Designing a minibinder for an archaeal methyltransferase domain

How can a small protein grip a surface where greasy side chains, backbone hydrogen-bonding groups and charges of both signs lie close together? The binder must cover the nonpolar parts, find partners for the polar groups it takes from water, and accommodate the charges around them. That is the problem posed by this site on a methyltransferase type 11 domain-containing protein from Candidatus Woesearchaeota. All structures and outcomes below are computed by a model, so they are plausible but untested by experiment.

Target sequence: MNYYDIIADGYDELYAEEQRDKVRKIKKVLNFIDVKPYFRLLDVGCGSGVSAELFDCDKTGIDPSKELLKRCGFPVVLGVAEDLPFLDDEFDIVISFTAIHNFNNVVKGLKEMRRVGKKWFVFSVLKKSVKFDFIRANIFSLFRVVKEVDVGKDVCFVCDKF

Starting binder, 94 residues: GVEVRAYRDSRDDDVVIVDLTFDDGSRVTIRLRRSDSSSPLEIYPLRGRDGSSDGPVEITHNRNPRSDSVADDSITVRYPDGSTTTVSELRRRN

At the start, the binder's fourth strand runs alongside a target strand, with backbone hydrogen bonds to the target's Val76 and Leu78. Its second and third strands cover the target's loops around Pro75 and from Pro85 to Leu87. Every change is made in the binder, and each variant is built from and compared with the incumbent, the best design so far.

1. Problem: Binder Leu41 rests on the target's Val77 and Pro85, and binder Tyr44 makes a backbone hydrogen bond to the target's Val76. What does Leu41Arg + Tyr44Leu do? Solution: The variant is a far poorer predicted binder, and the starting design stays. The model finds no reliable placement for it, so there are no new contacts to read. A charge on a nonpolar patch and the loss of an aromatic ring are both plausible causes, which this variant cannot separate.

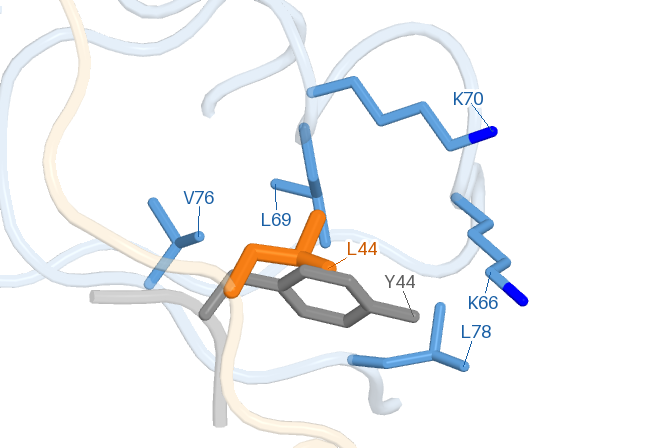
Tyr44Leu near the target's Lys66, Leu69 and Val76, with the old side chain gray, the new one orange and target residues blue. Only one of the repeated predictions is pictured each time, with dashes for its possible hydrogen bonds; only those that persist from model to model count as bonds in the text.

2. Problem: Binder Leu46 sits in a loop against the target's Gly73 and Phe74. How does its isomer fare in Leu46Ile? Solution: Predicted binding is about the same, and the change is not kept. Isoleucine retains both neighbors and also reaches the target's Pro75. Extra nonpolar contact here seems to be worth little.

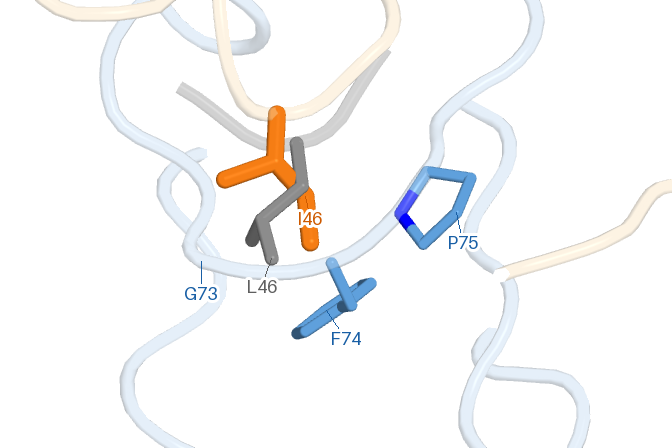
Leu46Ile beside the target's Gly73, Phe74 and Pro75.

3. Problem: Binder Tyr44, on the fourth strand, bonds to the target's Val76 through its backbone. What follows from removing its hydroxyl with Tyr44Phe? Solution: This is a poorer predicted binder, so tyrosine stays. Phenylalanine keeps the backbone bond and lies against the target's Lys66, Leu69 and Val76, while binder Arg47 gains a hydrogen bond to the backbone of target Lys70. These contacts do not explain the decline, though a hydroxyl may suit the polar surroundings better than a bare ring.

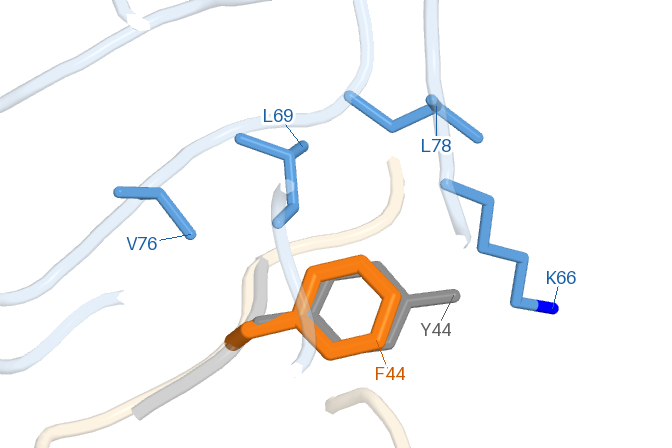
Tyr44Phe among the target's Lys66, Leu69, Val76 and Leu78.

4. Problem: Binder Ile30, on the third strand, only grazes the target's Val77, Pro85 and Phe86. What happens when Ile30Val shortens it by a carbon? Solution: The result is a better predicted binder and becomes the incumbent. Valine lightly brushes the target's Pro85 and Phe86, and neighboring binder Arg31 now settles against that proline. The smaller side chain, still nonpolar and well suited to a strand, may let this segment sit closer to the target loop.

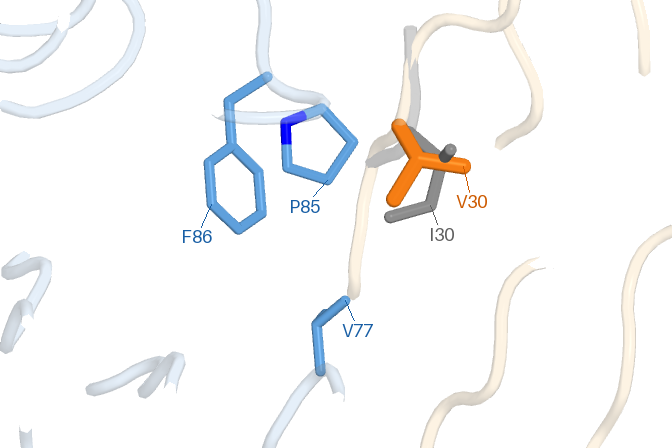
Ile30Val facing the target's Val77, Pro85 and Phe86.

5. Problem: Binder Leu41 covers the target's Val77 and Pro85 from the fourth strand. What is the effect of Leu41Tyr? Solution: Tyrosine makes a much poorer predicted binder and is discarded. No dependable complex emerges. The space probably suits an aliphatic side chain near leucine's size better than a rigid ring with a polar tip.

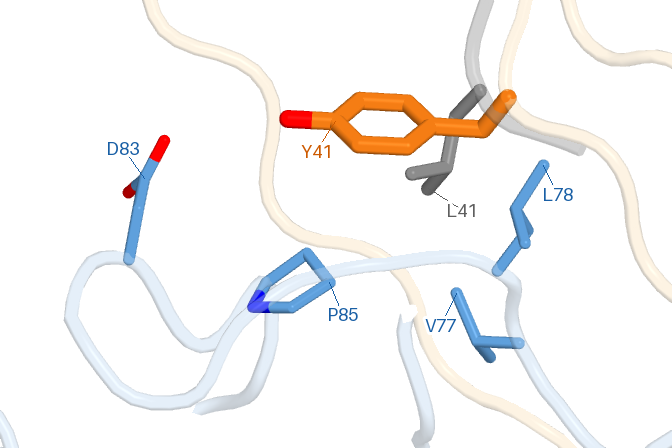
Leu41Tyr near the target's Val77, Leu78, Asp83 and Pro85.

6. Problem: Binder Ile17, on the second strand, touches the target's Leu87. In the incumbent, binder Tyr44 leans on the target's Leu69 as well as bonding to its Val76. How does Ile17Val + Tyr44His compare? Solution: It is a far poorer predicted binder, and neither change is kept. The model cannot settle on a binding arrangement. Histidine's smaller, more polar ring may be a weak substitute for tyrosine, but the two changes are not tested apart.

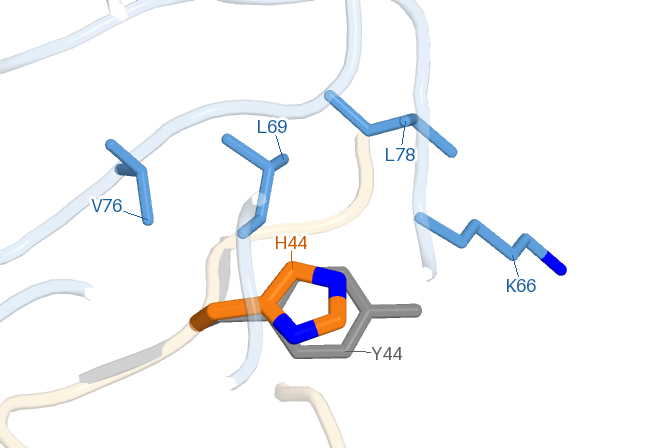
Tyr44His near the target's Lys66, Leu69, Val76 and Leu78.

7. Problem: Binder Thr29, on the third strand, contacts the target's Leu87, while Arg49 in a binder loop skims the target's Lys70 and Gly73. What comes of Thr29His + Arg49Tyr? Solution: The pair gives a poorer predicted binder, leaving the incumbent in place. His29 meets the target's Glu90 instead of Leu87, Tyr49 finds no stable partner, and binder Ile43 loses its contact with target Val77. The lost nonpolar contacts may be the cost, although neither change can be singled out.

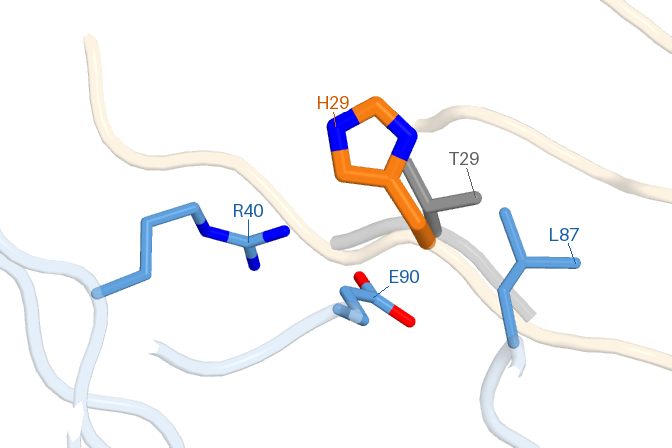
Thr29His near the target's Arg40, Leu87 and Glu90.

8. Problem: Binder Glu42, on the fourth strand, forms a salt bridge with the target's Lys66. It also lies against target Leu78 and bonds to it backbone to backbone. What does Glu42Leu do? Solution: The variant is a comparable predicted binder and is not adopted. The salt bridge goes, as does the contact of binder Arg31 with target Pro85, but both interactions with Leu78 survive. The ion pair may add little because water competes well for surface charges.

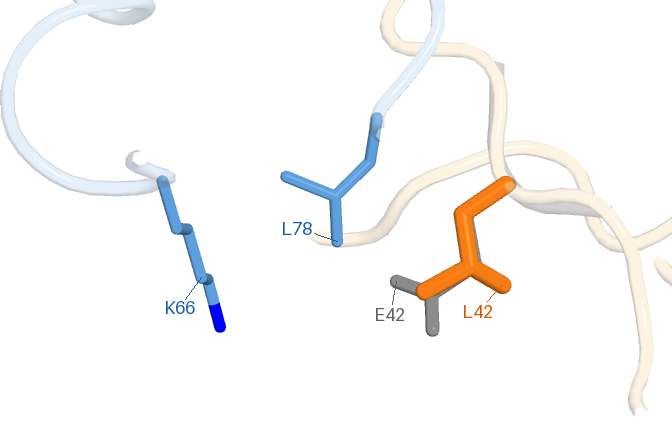
Glu42Leu beside the target's Lys66 and Leu78.

9. Problem: Binder Glu42 still engages the target's Lys66 and Leu78. How does a short polar side chain fare in Glu42Thr? Solution: Predicted binding is again essentially unchanged, and glutamate remains. Threonine gives up the salt bridge but preserves the backbone bond and the contact with Leu78. Since charged, nonpolar and small polar residues all serve, the backbone pairing is probably what counts here.

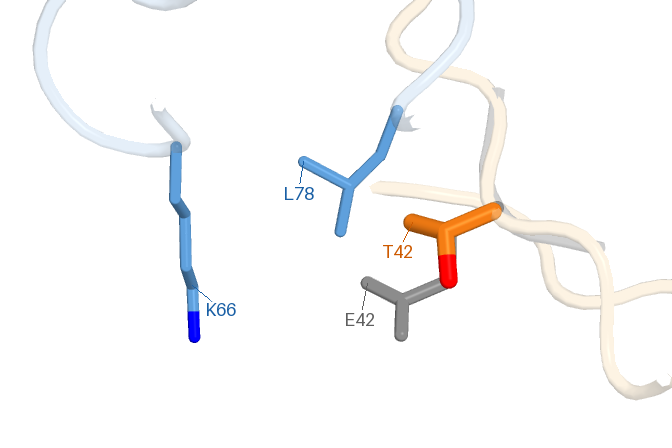
Glu42Thr beside the target's Lys66 and Leu78.

10. Problem: Binder Tyr44 rests on the target's Leu69 and pairs with the backbone of its Val76. What does Tyr44Leu do by itself? Solution: A far poorer predicted binder results, with no trustworthy docked structure, and tyrosine is retained. This change alone could therefore account for variant 1, which leaves the effect of Arg41 unknown. Leucine has the same backbone groups as tyrosine, so the broad ring probably helps hold the strands together.

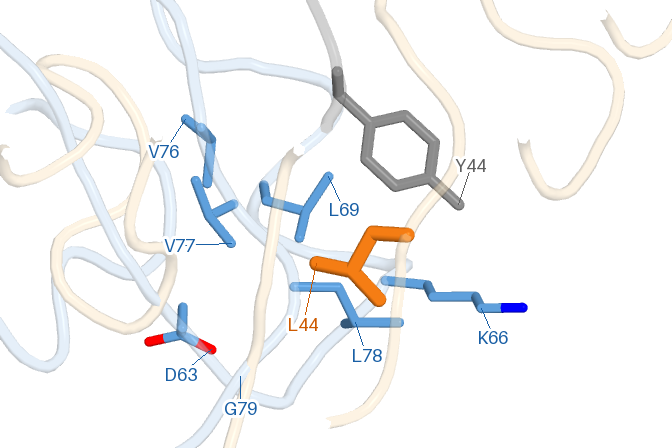
Tyr44Leu laid onto the earlier design's pose, near the target's Lys66, Leu69, Val76 and Leu78.

11. Problem: At the same spot, by the target's Leu69 and Val76, what happens with the longer, flexible side chain of Tyr44Met? Solution: Methionine is also dropped, giving a much poorer predicted binder that the model cannot place with confidence. Of the residues tried at 44, only tyrosine and phenylalanine support a defined complex. This suggests a need for a six-membered aromatic ring, preferably with its hydroxyl.

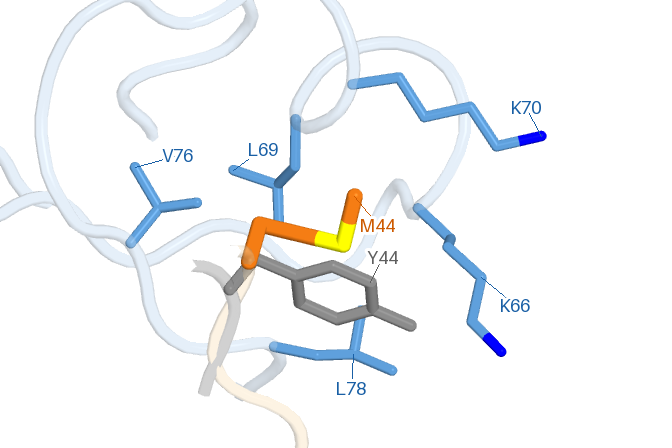
Tyr44Met near the target's Lys66, Leu69, Lys70, Val76 and Leu78.

12. Problem: In the incumbent, the binder's loop residue Leu46 lies against the target's Gly73. What is the effect of Leu46Lys? Solution: This variant is a better predicted binder and takes over as incumbent. Lysine contacts the target's Gly73 and Phe74 without forming a salt bridge. Isoleucine touched these too and brought no gain, so the contacts alone do not explain the result. Perhaps lysine's hydrocarbon stem covers the loop while its charged tip stays favorably in water.

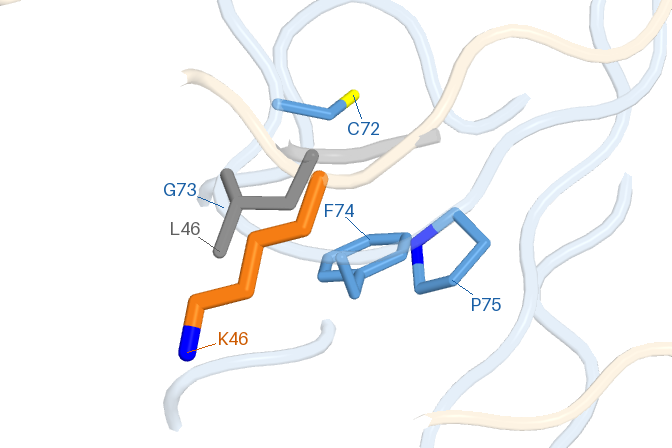
Leu46Lys along the target's loop from Cys72 to Pro75.

13. Problem: Binder Ile17 and Thr29, on adjacent strands, both touch the target's Leu87. How does Ile17Val + Thr29Arg fare? Solution: Together they make a better predicted binder, and both are carried forward. Val17 still touches Leu87, while Arg29 forms a salt bridge with the target's Glu90 despite the like charge of target Arg40 nearby. Binder Arg31 gains a hydrogen bond to the backbone of target Phe86, and binder Arg47 comes to rest on the target's Cys72 and Gly73. The salt bridge is a tempting explanation, but the credit belongs to the pair. That Val17 is tolerated here also points to His44 as the likelier trouble in variant 6.

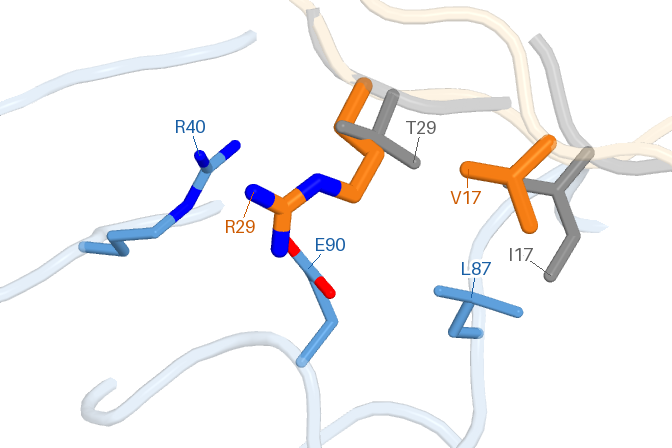
Ile17Val + Thr29Arg near the target's Arg40, Leu87 and Glu90.

14. Problem: Binder Leu41 continues to cover the target's Val77 and Pro85. What does Leu41Met do? Solution: It yields neither a better nor a poorer predicted binder, so leucine stays. Methionine covers the same target residues. Being nonpolar, flexible and close to leucine in volume, it can probably adapt to a space that tyrosine cannot.

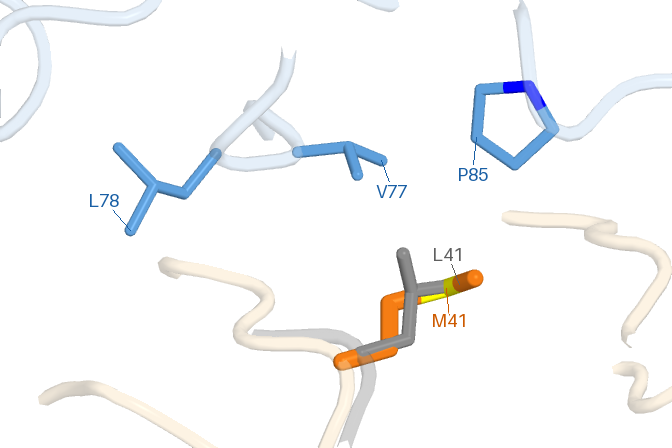
Leu41Met by the target's Val77, Leu78 and Pro85.

15. Problem: Binder Arg29 pairs with the target's Glu90 and lies near its Arg40. What follows from Arg29Tyr? Solution: The variant is a far poorer predicted binder, and arginine is kept. Tyrosine makes only glancing contact with the target's Arg40, Pro85, Phe86 and Glu90. The salt bridge disappears, along with the hydrogen bond from binder Arg31 to target Phe86. This single change shows that arginine is much preferred to tyrosine, probably because a long cation can reach Glu90 whereas a ring fits awkwardly, as histidine may have done in variant 7.

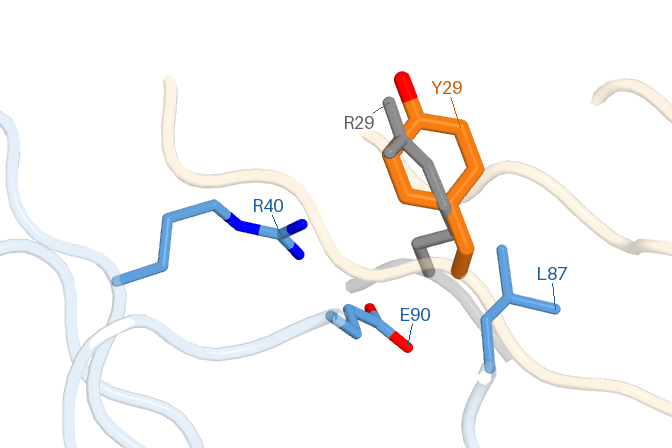
Arg29Tyr near the target's Arg40, Leu87 and Glu90.

16. Problem: Binder Val30 now sits against the target's Phe86. How does Val30Lys compare? Solution: Lysine gives a much poorer predicted binder with no convincing placement, and valine remains. A long, charged side chain probably finds neither room nor water among these nonpolar residues. That fits the earlier preference for valine over isoleucine.

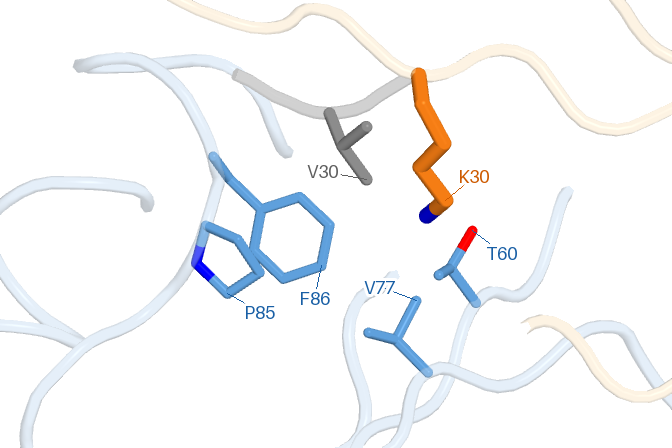
Val30Lys near the target's Thr60, Val77, Pro85 and Phe86.

17. Problem: Binder Phe22, on the second strand, rests on the target's Pro75. Arg47, in a binder loop, lies along the target's Arg71, Cys72 and Gly73, with hydrogen bonds to the backbones of Arg71 and Cys72. What does Phe22Leu + Arg47Glu do? Solution: This is a poorer predicted binder, so the incumbent stands. Leu22 still meets Pro75. Glu47 keeps the contact with Arg71 and the backbone bond to Cys72 but loses the rest. Binder Ser53 lets go of target Lys70, although binder Arg29 gains contact with target Leu87. Glutamate's side chain cannot donate a hydrogen bond to a backbone carbonyl as arginine's can, which may loosen the loop, but the loss of the Phe22 ring could also contribute.

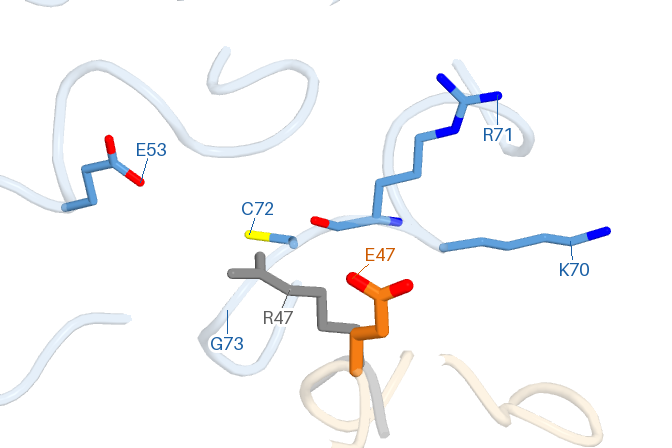
Arg47Glu near the target's Glu53, Lys70, Arg71, Cys72 and Gly73.

The best design overall is variant 13, which differs from the start by Ile17Val + Thr29Arg + Ile30Val + Leu46Lys. It is a far better predicted binder than the starting design, and its interface is modelled with confidence.

Final sequence: GVEVRAYRDSRDDDVVVVDLTFDDGSRVRVRLRRSDSSSPLEIYPKRGRDGSSDGPVEITHNRNPRSDSVADDSITVRYPDGSTTTVSELRRRN

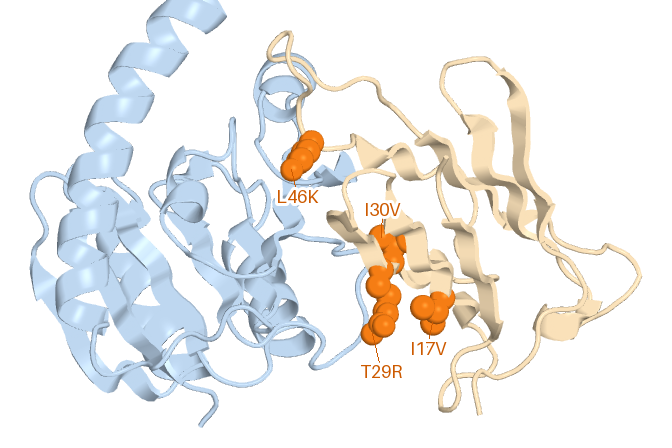
The whole final complex, with the target pale blue, the binder pale orange and the side chains that differ from the start as orange spheres.

For this target, the predictions favor a binder strand that pairs with the backbone of the target's Val76 and Leu78. On that strand, binder position 44 does best with tyrosine against the target's Leu69 and Lys70, and position 41 with leucine or methionine over its Val77 and Pro85. Position 42 is permissive among the residues tried.

Along the target's loop from Pro85 to Glu90, they favor a small nonpolar residue at binder position 30 and arginine at 29 to reach Glu90, with Val17 covering target Leu87 and binder Arg31 bonding to the loop's backbone. On the other flank, they favor lysine at binder position 46. The binder's Arg47, along the target's Arg71 to Gly73, and its Phe22, over target Pro75, are worth retaining, though they were only changed together.

The predictions argue most strongly against leucine or methionine at binder position 44, tyrosine at 41 or 29, and lysine at 30. Phenylalanine at 44 carries a smaller penalty, and histidine at 44 or 29 is suspect on the evidence of paired changes.